Designing a minibinder against a carboxymuconolactone decarboxylase-like protein

The target is a carboxymuconolactone decarboxylase-like domain-containing protein from Pseudomonadota, possibly just one domain of it.

Target sequence: MIRISYSQVPSKVMDCMIQTENYVSSLTFIDKKIFGLMKTYVSVLNECAYCLDMHYKEARAAGETDLRLYSVGLWREAVYYSAQERAILEWAESVTILQNNGQQQERVFAALSEHFSRDEIAQLTLAVIQINAWNRLVKSFGFEAGLHKVE

Its binding site combines helical residues, including Y6, M14, D15, I18, N22, Y50 and W134, with loop residues such as I2, F143, E144 and E151, and the 89-residue starting binder meets it mainly through its second helix.

Starting binder sequence: VITKLTAKELVDALKKLADERLDAKAESVDDDDQEGNQILFEGRTKVWQFAYRQAQKLEENGSDEVDLDGALEKANKILDRYIRRVENQ

Here is the predicted structure of the unmutated complex.
């Protein structure tokens, strides 16, 4: 049940979200398909059906496979993700599910550092935070999943 | 036509276009029509993203000169697609 409808979302709330979205969507050091995979995974972690519907469909339209998308929660066992993708997915998990485990965070950061500079990791982290913010926002508002259509 | 605009003025112009057209269409969409309202929401989001990308390009080029008519036409094409989806549902 919708608690805050699409028309009731204040313009300033959307303005803040879209400005950050524009920045993180402009990052070029990561393949666009990997962003789709990461956003799908984070939406699974946060149990956000609205965002999962959107990002799954958008990733498919951008050339991602169903196999990689529906398997993404099992990336540790599945063999069809690259080392870079695994590092990104693990980092996204650590940013999404905050726990006081400094040793684990050091290991995950080190793995990501094999692929990205500190500046790039900071920018990637903002992209992970951004999808988390969308998940929390739309889930709290009660937006209905299943209706997204790719343009 | 080339117009001298700041990044903020360009964003404001494109967002105003989206708001005017989508708010007008929203008057004909019931509050209960979740699919219709989602389409309008996505259309606004898409044009606002377009606006910020245009402003980013303007700043990256170190320019205050923009083809405003061209930018407005592109924004209108985006809006046309979303408004048609609402009308055809």
């Amino acid at each position: 049940m919708i608690r805050i409808s699409y028309s009731q979302v204040p313009s300033k709330v959307m303005d803040c979200m879209i400005q950050t979205e524009n920045y993180v969507s402009s990052l070029t050091f990561i393949d666009k398909k990997i962003f789709g995979l990461m956003k799908t995974y984070v939406s699974v972690l946060n149990e956000c059906a609205y965002c999962l519907d959107m990002h799954y469909k958008e990733a498919r339209a951008a050339g991602e496979t169903d196999l990689r998308l529906y398997s993404v929660g099992l990336w540790r066992e599945a063999v069809y993700y690259s080392a870079q993708e695994r590092a990104i997915l693990e980092w996204a998990e650590s940013v999404t599910i905050l726990q006081n485990n400094g040793q684990q965070q050091e290991r995950v950061f080190a793995a990501l550092s094999e692929h990205f500079s500190r500046d790039e990791i900071a920018q990637l982290t903002l992209a992970v935070i951004q999808i988390n913010a969308w998940n929390r926002l739309v889930k709290s508002f009660g937006f209905e999943a299943g209706l997204h259509k790719v343009e | 036509v080339i117009t001298k605009l700041t990044a903020k003025e360009l964003v404001d112009a494109l967002k105003k276009l989206a708001d005017e057209r989508l708010d007008a269409k929203a008057e004909s969409v019931d509050d209960d029509d979740q699919e219709g309202n989602q389409i309008l929401f996505e259309g606004r989001t898409k044009v606002w993203q377009f606006a910020y990308r245009q402003a980013q390009k303007l700043e990256e080029n170190g320019s205050d000169e923009v083809d405003l008519d061209g930018a407005l036409e592109k924004a209108n094409k985006i809006l046309d697609r979303y408004i048609r989806r609402v009308e055809n549902q």

All structures and binding effects here come from computer modelling, not from measurement. Each step mutates the incumbent, the best design so far. Residues below belong to the binder unless assigned to the target.

1. Problem: F41 rests against target Y6, M14 and F143, R53 grazes target N22, and R81 forms a salt bridge with target E151. What do F41S, R53K and R81I do? Solution: The variant ranks far worse, and the model cannot place it reliably. Losing the aromatic ring is a plausible cause, though the lost charge pair may also matter.

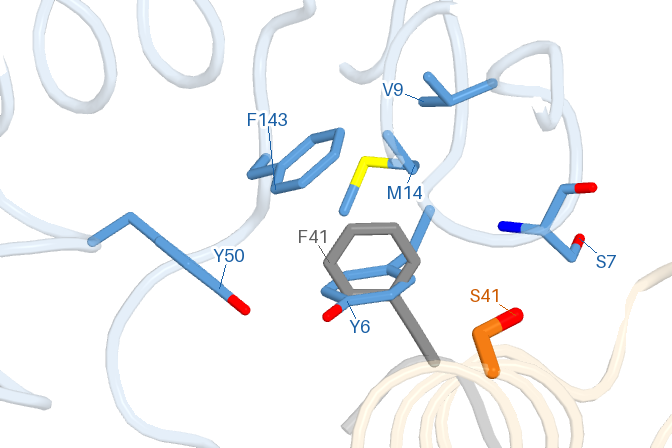
F41S near target Y6, M14 and F143, with the old side chain gray, the new one orange and target residues blue. The close-ups each come from a single predicted structure, whose polar contacts are dashed; the description keeps to bonds found in a majority of the models.

2. Problem: Next to F41 and its nonpolar patch, E42 hydrogen-bonds to target H148, while loop residue R85 pairs with target E151. How do F41N, E42R and R85V fare? Solution: They are predicted to be very damaging. No dependable pose emerges, so contacts cannot explain why, but a small polar residue has again replaced the ring at 41.

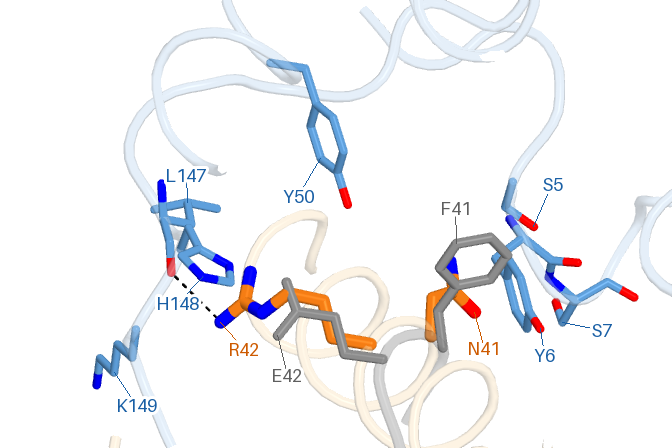
E42R and F41N near target Y6, Y50, H148 and K149.

3. Problem: E35 brushes target L147 and K149, W48 covers target S11, M14, D15 and I18, and V66 has no stable partner. What follows from E35R, W48Y and V66I? Solution: The design comes out far behind in the prediction. Y48 touches only target I18, and R35 lies against target K149, so reduced packing and repulsion between positive charges are both suspects.

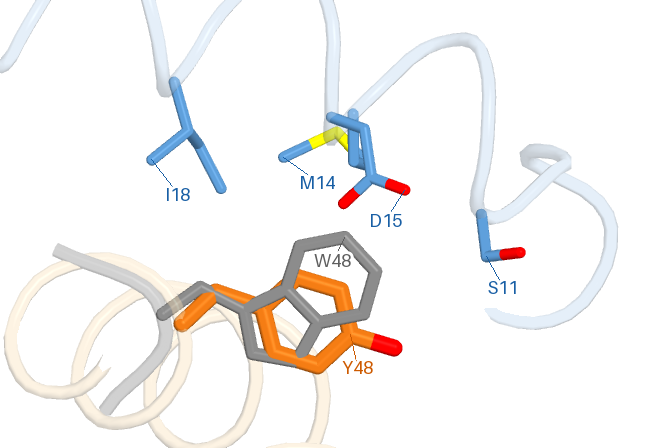
W48Y beside target S11, M14, D15 and I18.

4. Problem: T45, W48 and Q49 on helix 2 all touch target I18. What happens with T45I, W48Y and Q49M? Solution: This design ranks better and becomes the incumbent. All three still meet target I18; I45 adds target M14, M49 adds target E21 and N22, and Y48 keeps target D15. A more hydrophobic surround probably suits the target's isoleucine. W48Y has now appeared in both a loss and a gain, leaving its own effect unclear.

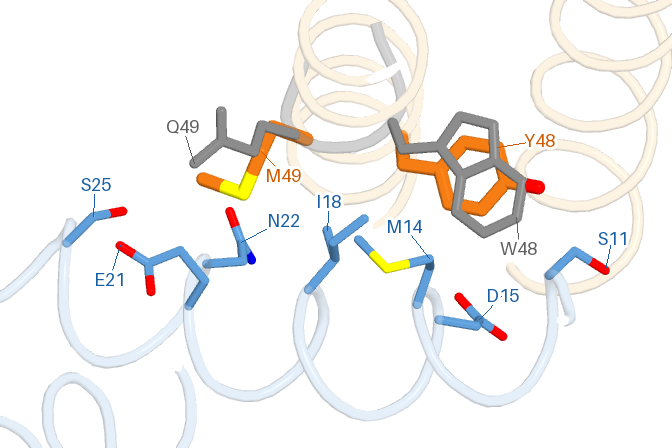
W48Y and Q49M near target D15, I18, E21 and N22.

5. Problem: R53 only skims target N22, whereas loop residue Y82 leans on target E151 and hydrogen-bonds to it. Where do R53Q and Y82P lead? Solution: They are expected to enhance affinity, and both carry forward into the new incumbent. Q53 remains marginal and P82 makes no lasting contact, but L22, D23 and A26 on helix 1 now engage target Y6 as N37 and Q38 stop packing against it. The gain may come from this rearrangement.

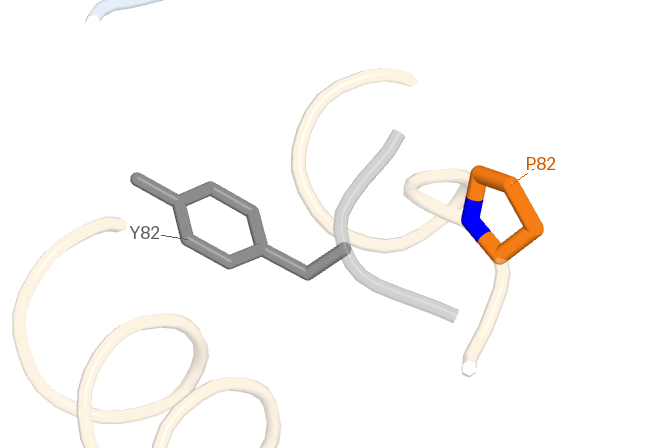
Y82P, with the old binder laid onto the new pose and no target residue near enough to draw.

6. Problem: Q34 contacts target I2, F143 and E144 and hydrogen-bonds to the backbone of target G142 and E144. Q56 grazes target N22, and E59 has no regular partner. What about Q34T, Q56S and E59K? Solution: A much weaker binder is expected, with no trustworthy pose to inspect. Q34 has the most contacts to lose, but this step cannot single it out.

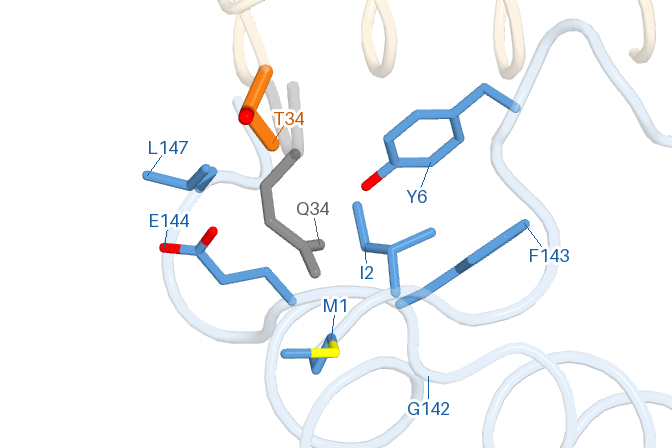
Q34T near target I2, G142, F143 and E144.

7. Problem: K25 makes no stable contact, while E35 and Q56 lightly touch target L147 and N22, respectively. How do K25E, E35A and Q56S compare with the incumbent? Solution: The variant ranks far worse. The mutated positions gain no contacts, yet L22, D23 and A26 all release target Y6, suggesting an indirect effect on how the binder sits.

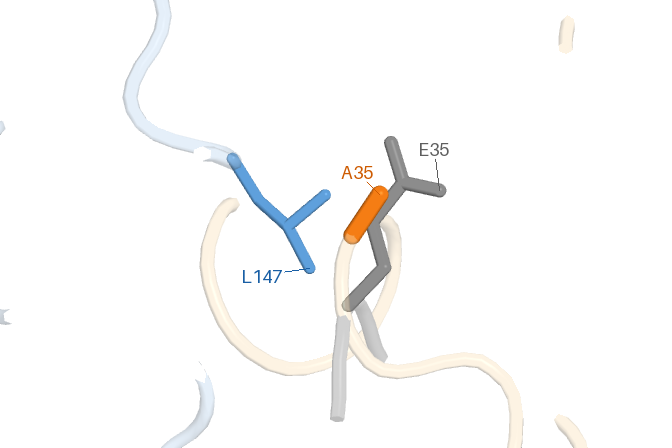
E35A beside target L147.

8. Problem: Q34 bonds to the backbone of target G142 and E144, and binder F50 has no consistent contact. What do Q34T and F50L bring? Solution: They are predicted to be tolerated, ranking about level, so the incumbent stays. T34 hydrogen-bonds to the backbone of target I2 and packs against target I2 and E144, which may compensate for glutamine's lost bonds.

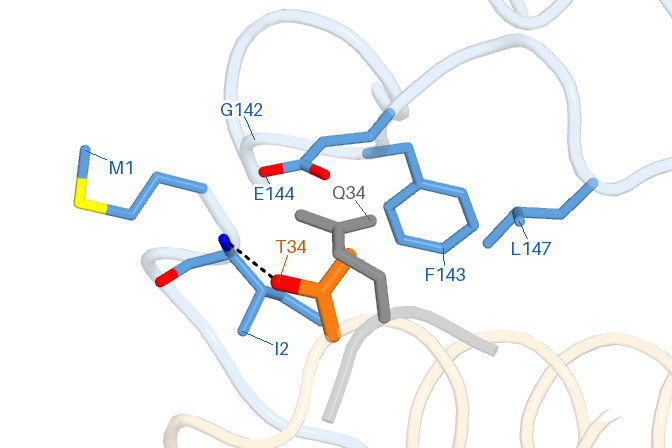
Q34T with target I2, G142, F143 and E144.

9. Problem: D23 hydrogen-bonds to target Y6, loop residue D31 to target S5, S7 and Q8, and Q34 to target G142 and E144. What is the effect of D23I, D31L and Q34W? Solution: Together they are expected to reduce affinity sharply. I23 and L31 find no steady partners, and W34 touches only target I2. Stripping hydrogen bonds from three positions is the likely cost.

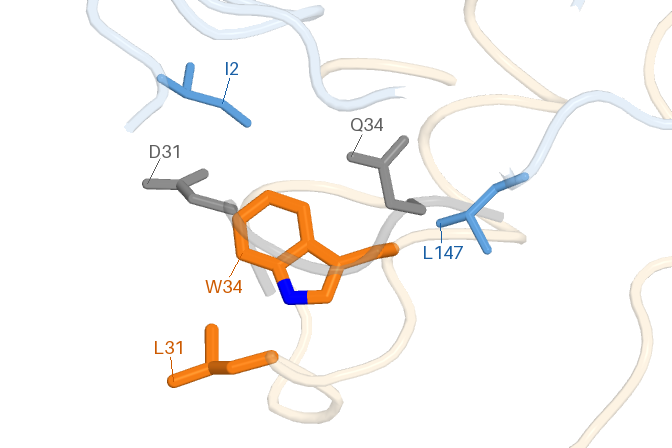
Q34W and D31L with target I2 and L147, the old binder laid onto the new pose.

10. Problem: D30 sits in a loop without a regular contact, shortly before Q34, which meets target I2, F143 and E144. How does D30P fare with Q34T? Solution: The pair falls far behind in the prediction. T34 lies against target E144 and L147, and helix 1 loses its hold on target Y6. Since Q34T is tolerated in step 8, proline's restriction of the loop backbone is the likelier cause.

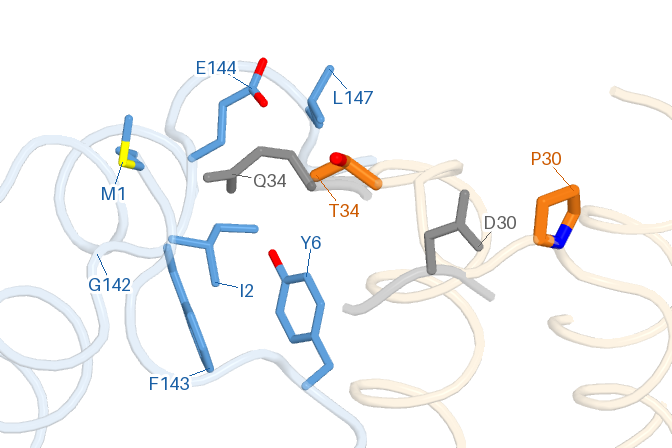
Q34T and D30P near target I2, Y6, E144 and L147.

11. Problem: E9 has no stable contact, Q34 bonds to the target's backbone, and K46 forms a salt bridge with target E151. What comes of E9Q, Q34V and K46E? Solution: The ranking is essentially unchanged, and the incumbent remains. V34 packs against target I2 and E144. Both position 46 and R81 lose their bridges to target E151, which suggests these are dispensable here.

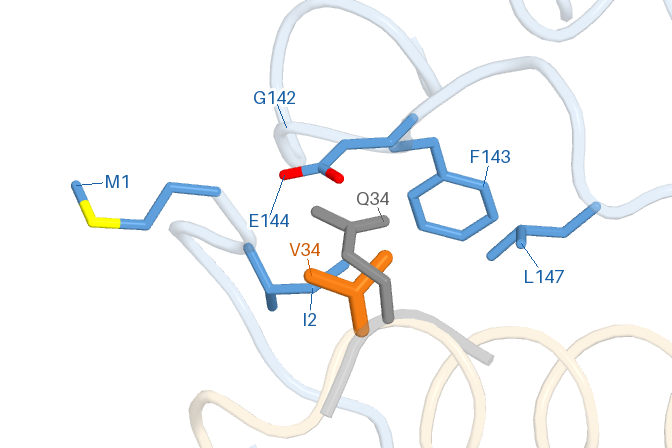
Q34V near target I2, F143 and E144.

12. Problem: Q34 reaches target I2, F143 and E144, E35 brushes target L147, and I45 nestles against target M14, I18 and W134. What happens with Q34A, E35V and I45A? Solution: The design ranks worse. A34 retains only target E144, V35 settles against target L147, and A45 no longer reaches target W134. The alanines may leave too little packing, though V35 could contribute.

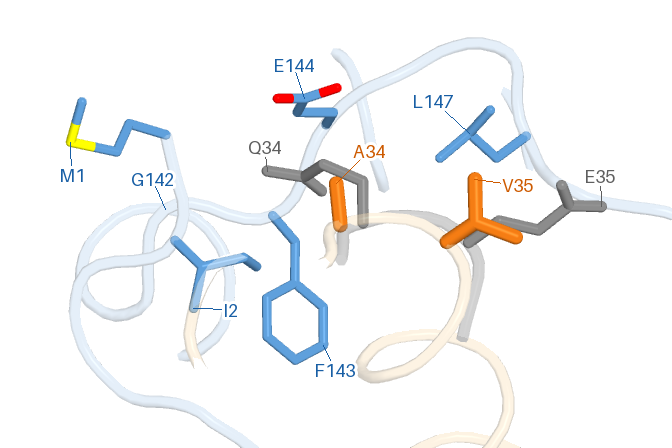
Q34A and E35V near target I2, E144 and L147.

13. Problem: Q34 and I45 again start from their contacts around target E144 and I18. What if I45A accompanies Q34T and E35 is left alone? Solution: The prediction is roughly a tie, leaving the incumbent in place. T34 bonds to the backbone of target I2, and A45 still meets target M14 and I18. Alanine at 45 therefore seems insufficient to explain step 12.

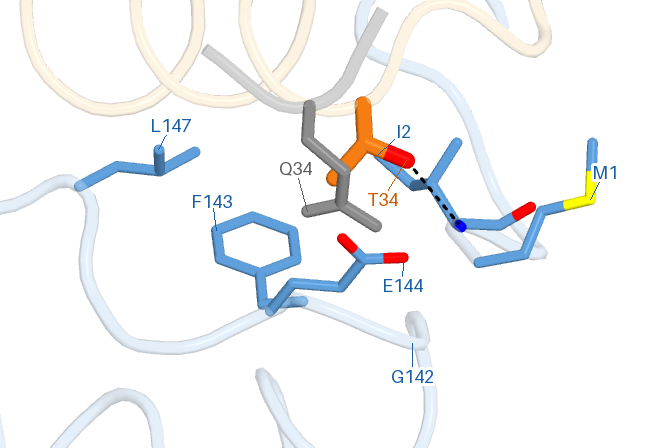
Q34T beside target I2, E144 and L147.

14. Problem: K15 on helix 1 pairs with target D15, Q34 holds the target loop around E144, and M49 spans target I18, E21 and N22. How do K15M, Q34V and M49Q perform? Solution: The result is expected to be a weaker binder. M15 touches target D15 without a charge pair, and Q49 keeps only target N22. V34 packs as in step 11, where it is tolerated, pointing toward the other two mutations.

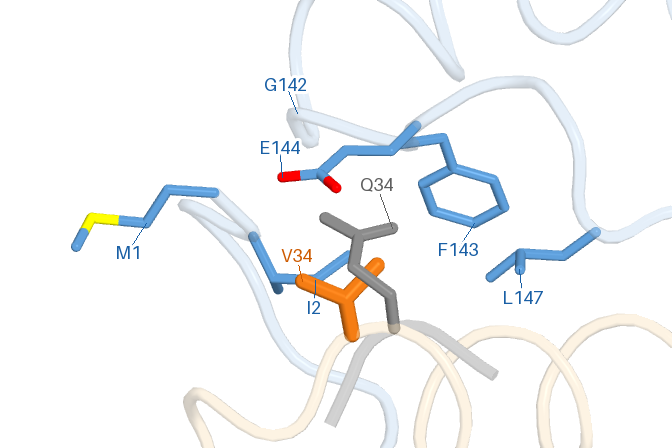
Q34V with target I2, G142, F143 and E144.

15. Problem: Q34 lies against target I2, F143 and E144, while E35 scarcely reaches target L147. What do Q34T and E35A do together? Solution: They are predicted to be highly damaging. T34 shifts to target L147, A35 stays peripheral, and helix 1 disengages from target Y6. Step 7 shares both E35A and that loss, so E35 may support the pose in a way its contacts do not reveal.

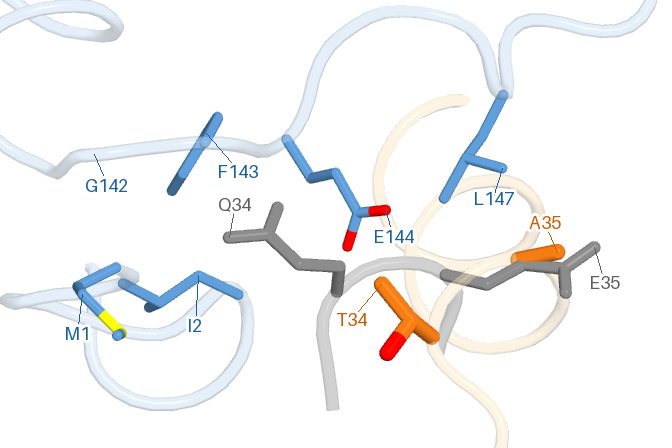
Q34T and E35A near target I2, E144 and L147.

16. Problem: E35 skims target L147, and E42 hydrogen-bonds to target Y50 while resting on target M54. Where do E35D and E42V leave the design? Solution: It ranks far worse. D35 gains a salt bridge with target K149, but V42 has no lasting contact. Valine is probably too short and nonpolar to replace glutamate, although the mutations are not tested separately.

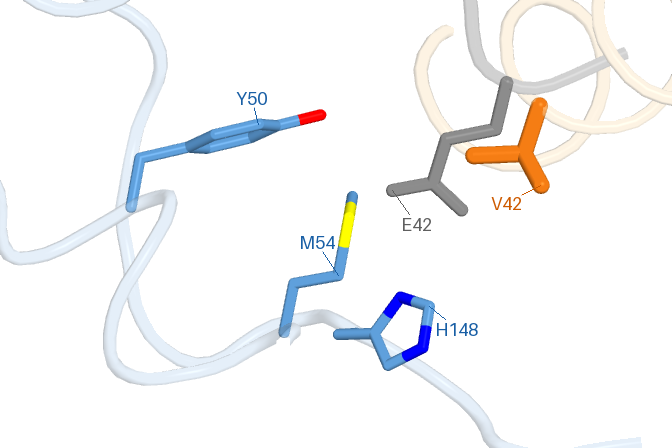
E42V near target Y50, M54 and H148.

17. Problem: L40 touches target Y6, and F41 sits among target M14, L137, F141 and F143. What follows from L40I and F41Y? Solution: A large drop in affinity is predicted. I40 moves to target S7, while Y41 meets target Y6 and M14 and loses the rest of the cluster. Tyrosine's hydroxyl may fit poorly in that nonpolar pocket, and isoleucine's branching may also disturb the helix.

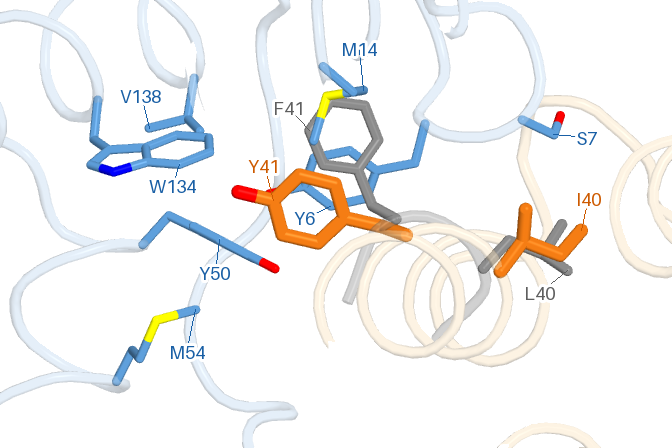
F41Y and L40I near target Y6, S7, M14 and W134.

18. Problem: A26 on helix 1 rests against target Y6, and E42 engages target Y50 and M54. How do A26Q and E42K fare? Solution: The variant comes out far behind in the prediction. Q26 touches target S7, K42 turns to target H148, and L22 and D23 let go of target Y6. Extra bulk at 26, reversed charge at 42, or both could be responsible.

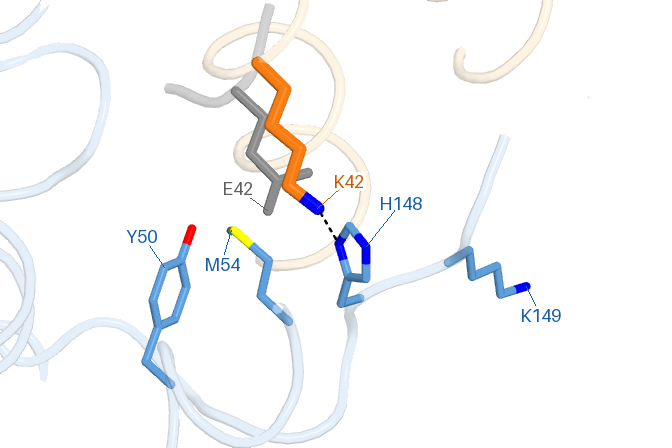
E42K near target Y50, M54, H148 and K149.

The best design overall is the incumbent from step 5. It carries T45I, W48Y, Q49M, R53Q and Y82P, ranks far better than the start and has a confidently predicted interface.

Final binder sequence: VITKLTAKELVDALKKLADERLDAKAESVDDDDQEGNQILFEGRIKVYMFAYQQAQKLEENGSDEVDLDGALEKANKILDRPIRRVENQ

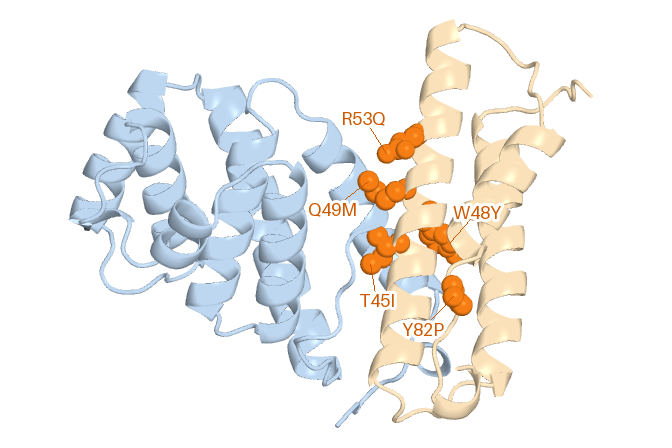
The final complex, with the target pale blue, the binder pale orange and side chains that differ from the start as orange spheres.

The predictions favor a hydrophobic face on helix 2. Phenylalanine at 41 fits against target M14, L137, F141 and F143, while I45, Y48, M49 and Y52 surround target I18. Around this core they favor polar partners: K15 for target D15, E42 for target Y50, and D31 for target S5, S7 and Q8. They also favor keeping L22, D23 and a small residue at 26 against target Y6, an arrangement lost in several of the largest setbacks.

There appears to be room for threonine or valine at 34, alanine at 45, and loss of the salt bridges to target E151. The predictions argue against polar replacements at 41, proline at 30, hydrophobic replacements for D23 and D31, and changing E35 or E42. Because every step combines mutations, these preferences for single positions remain inferences.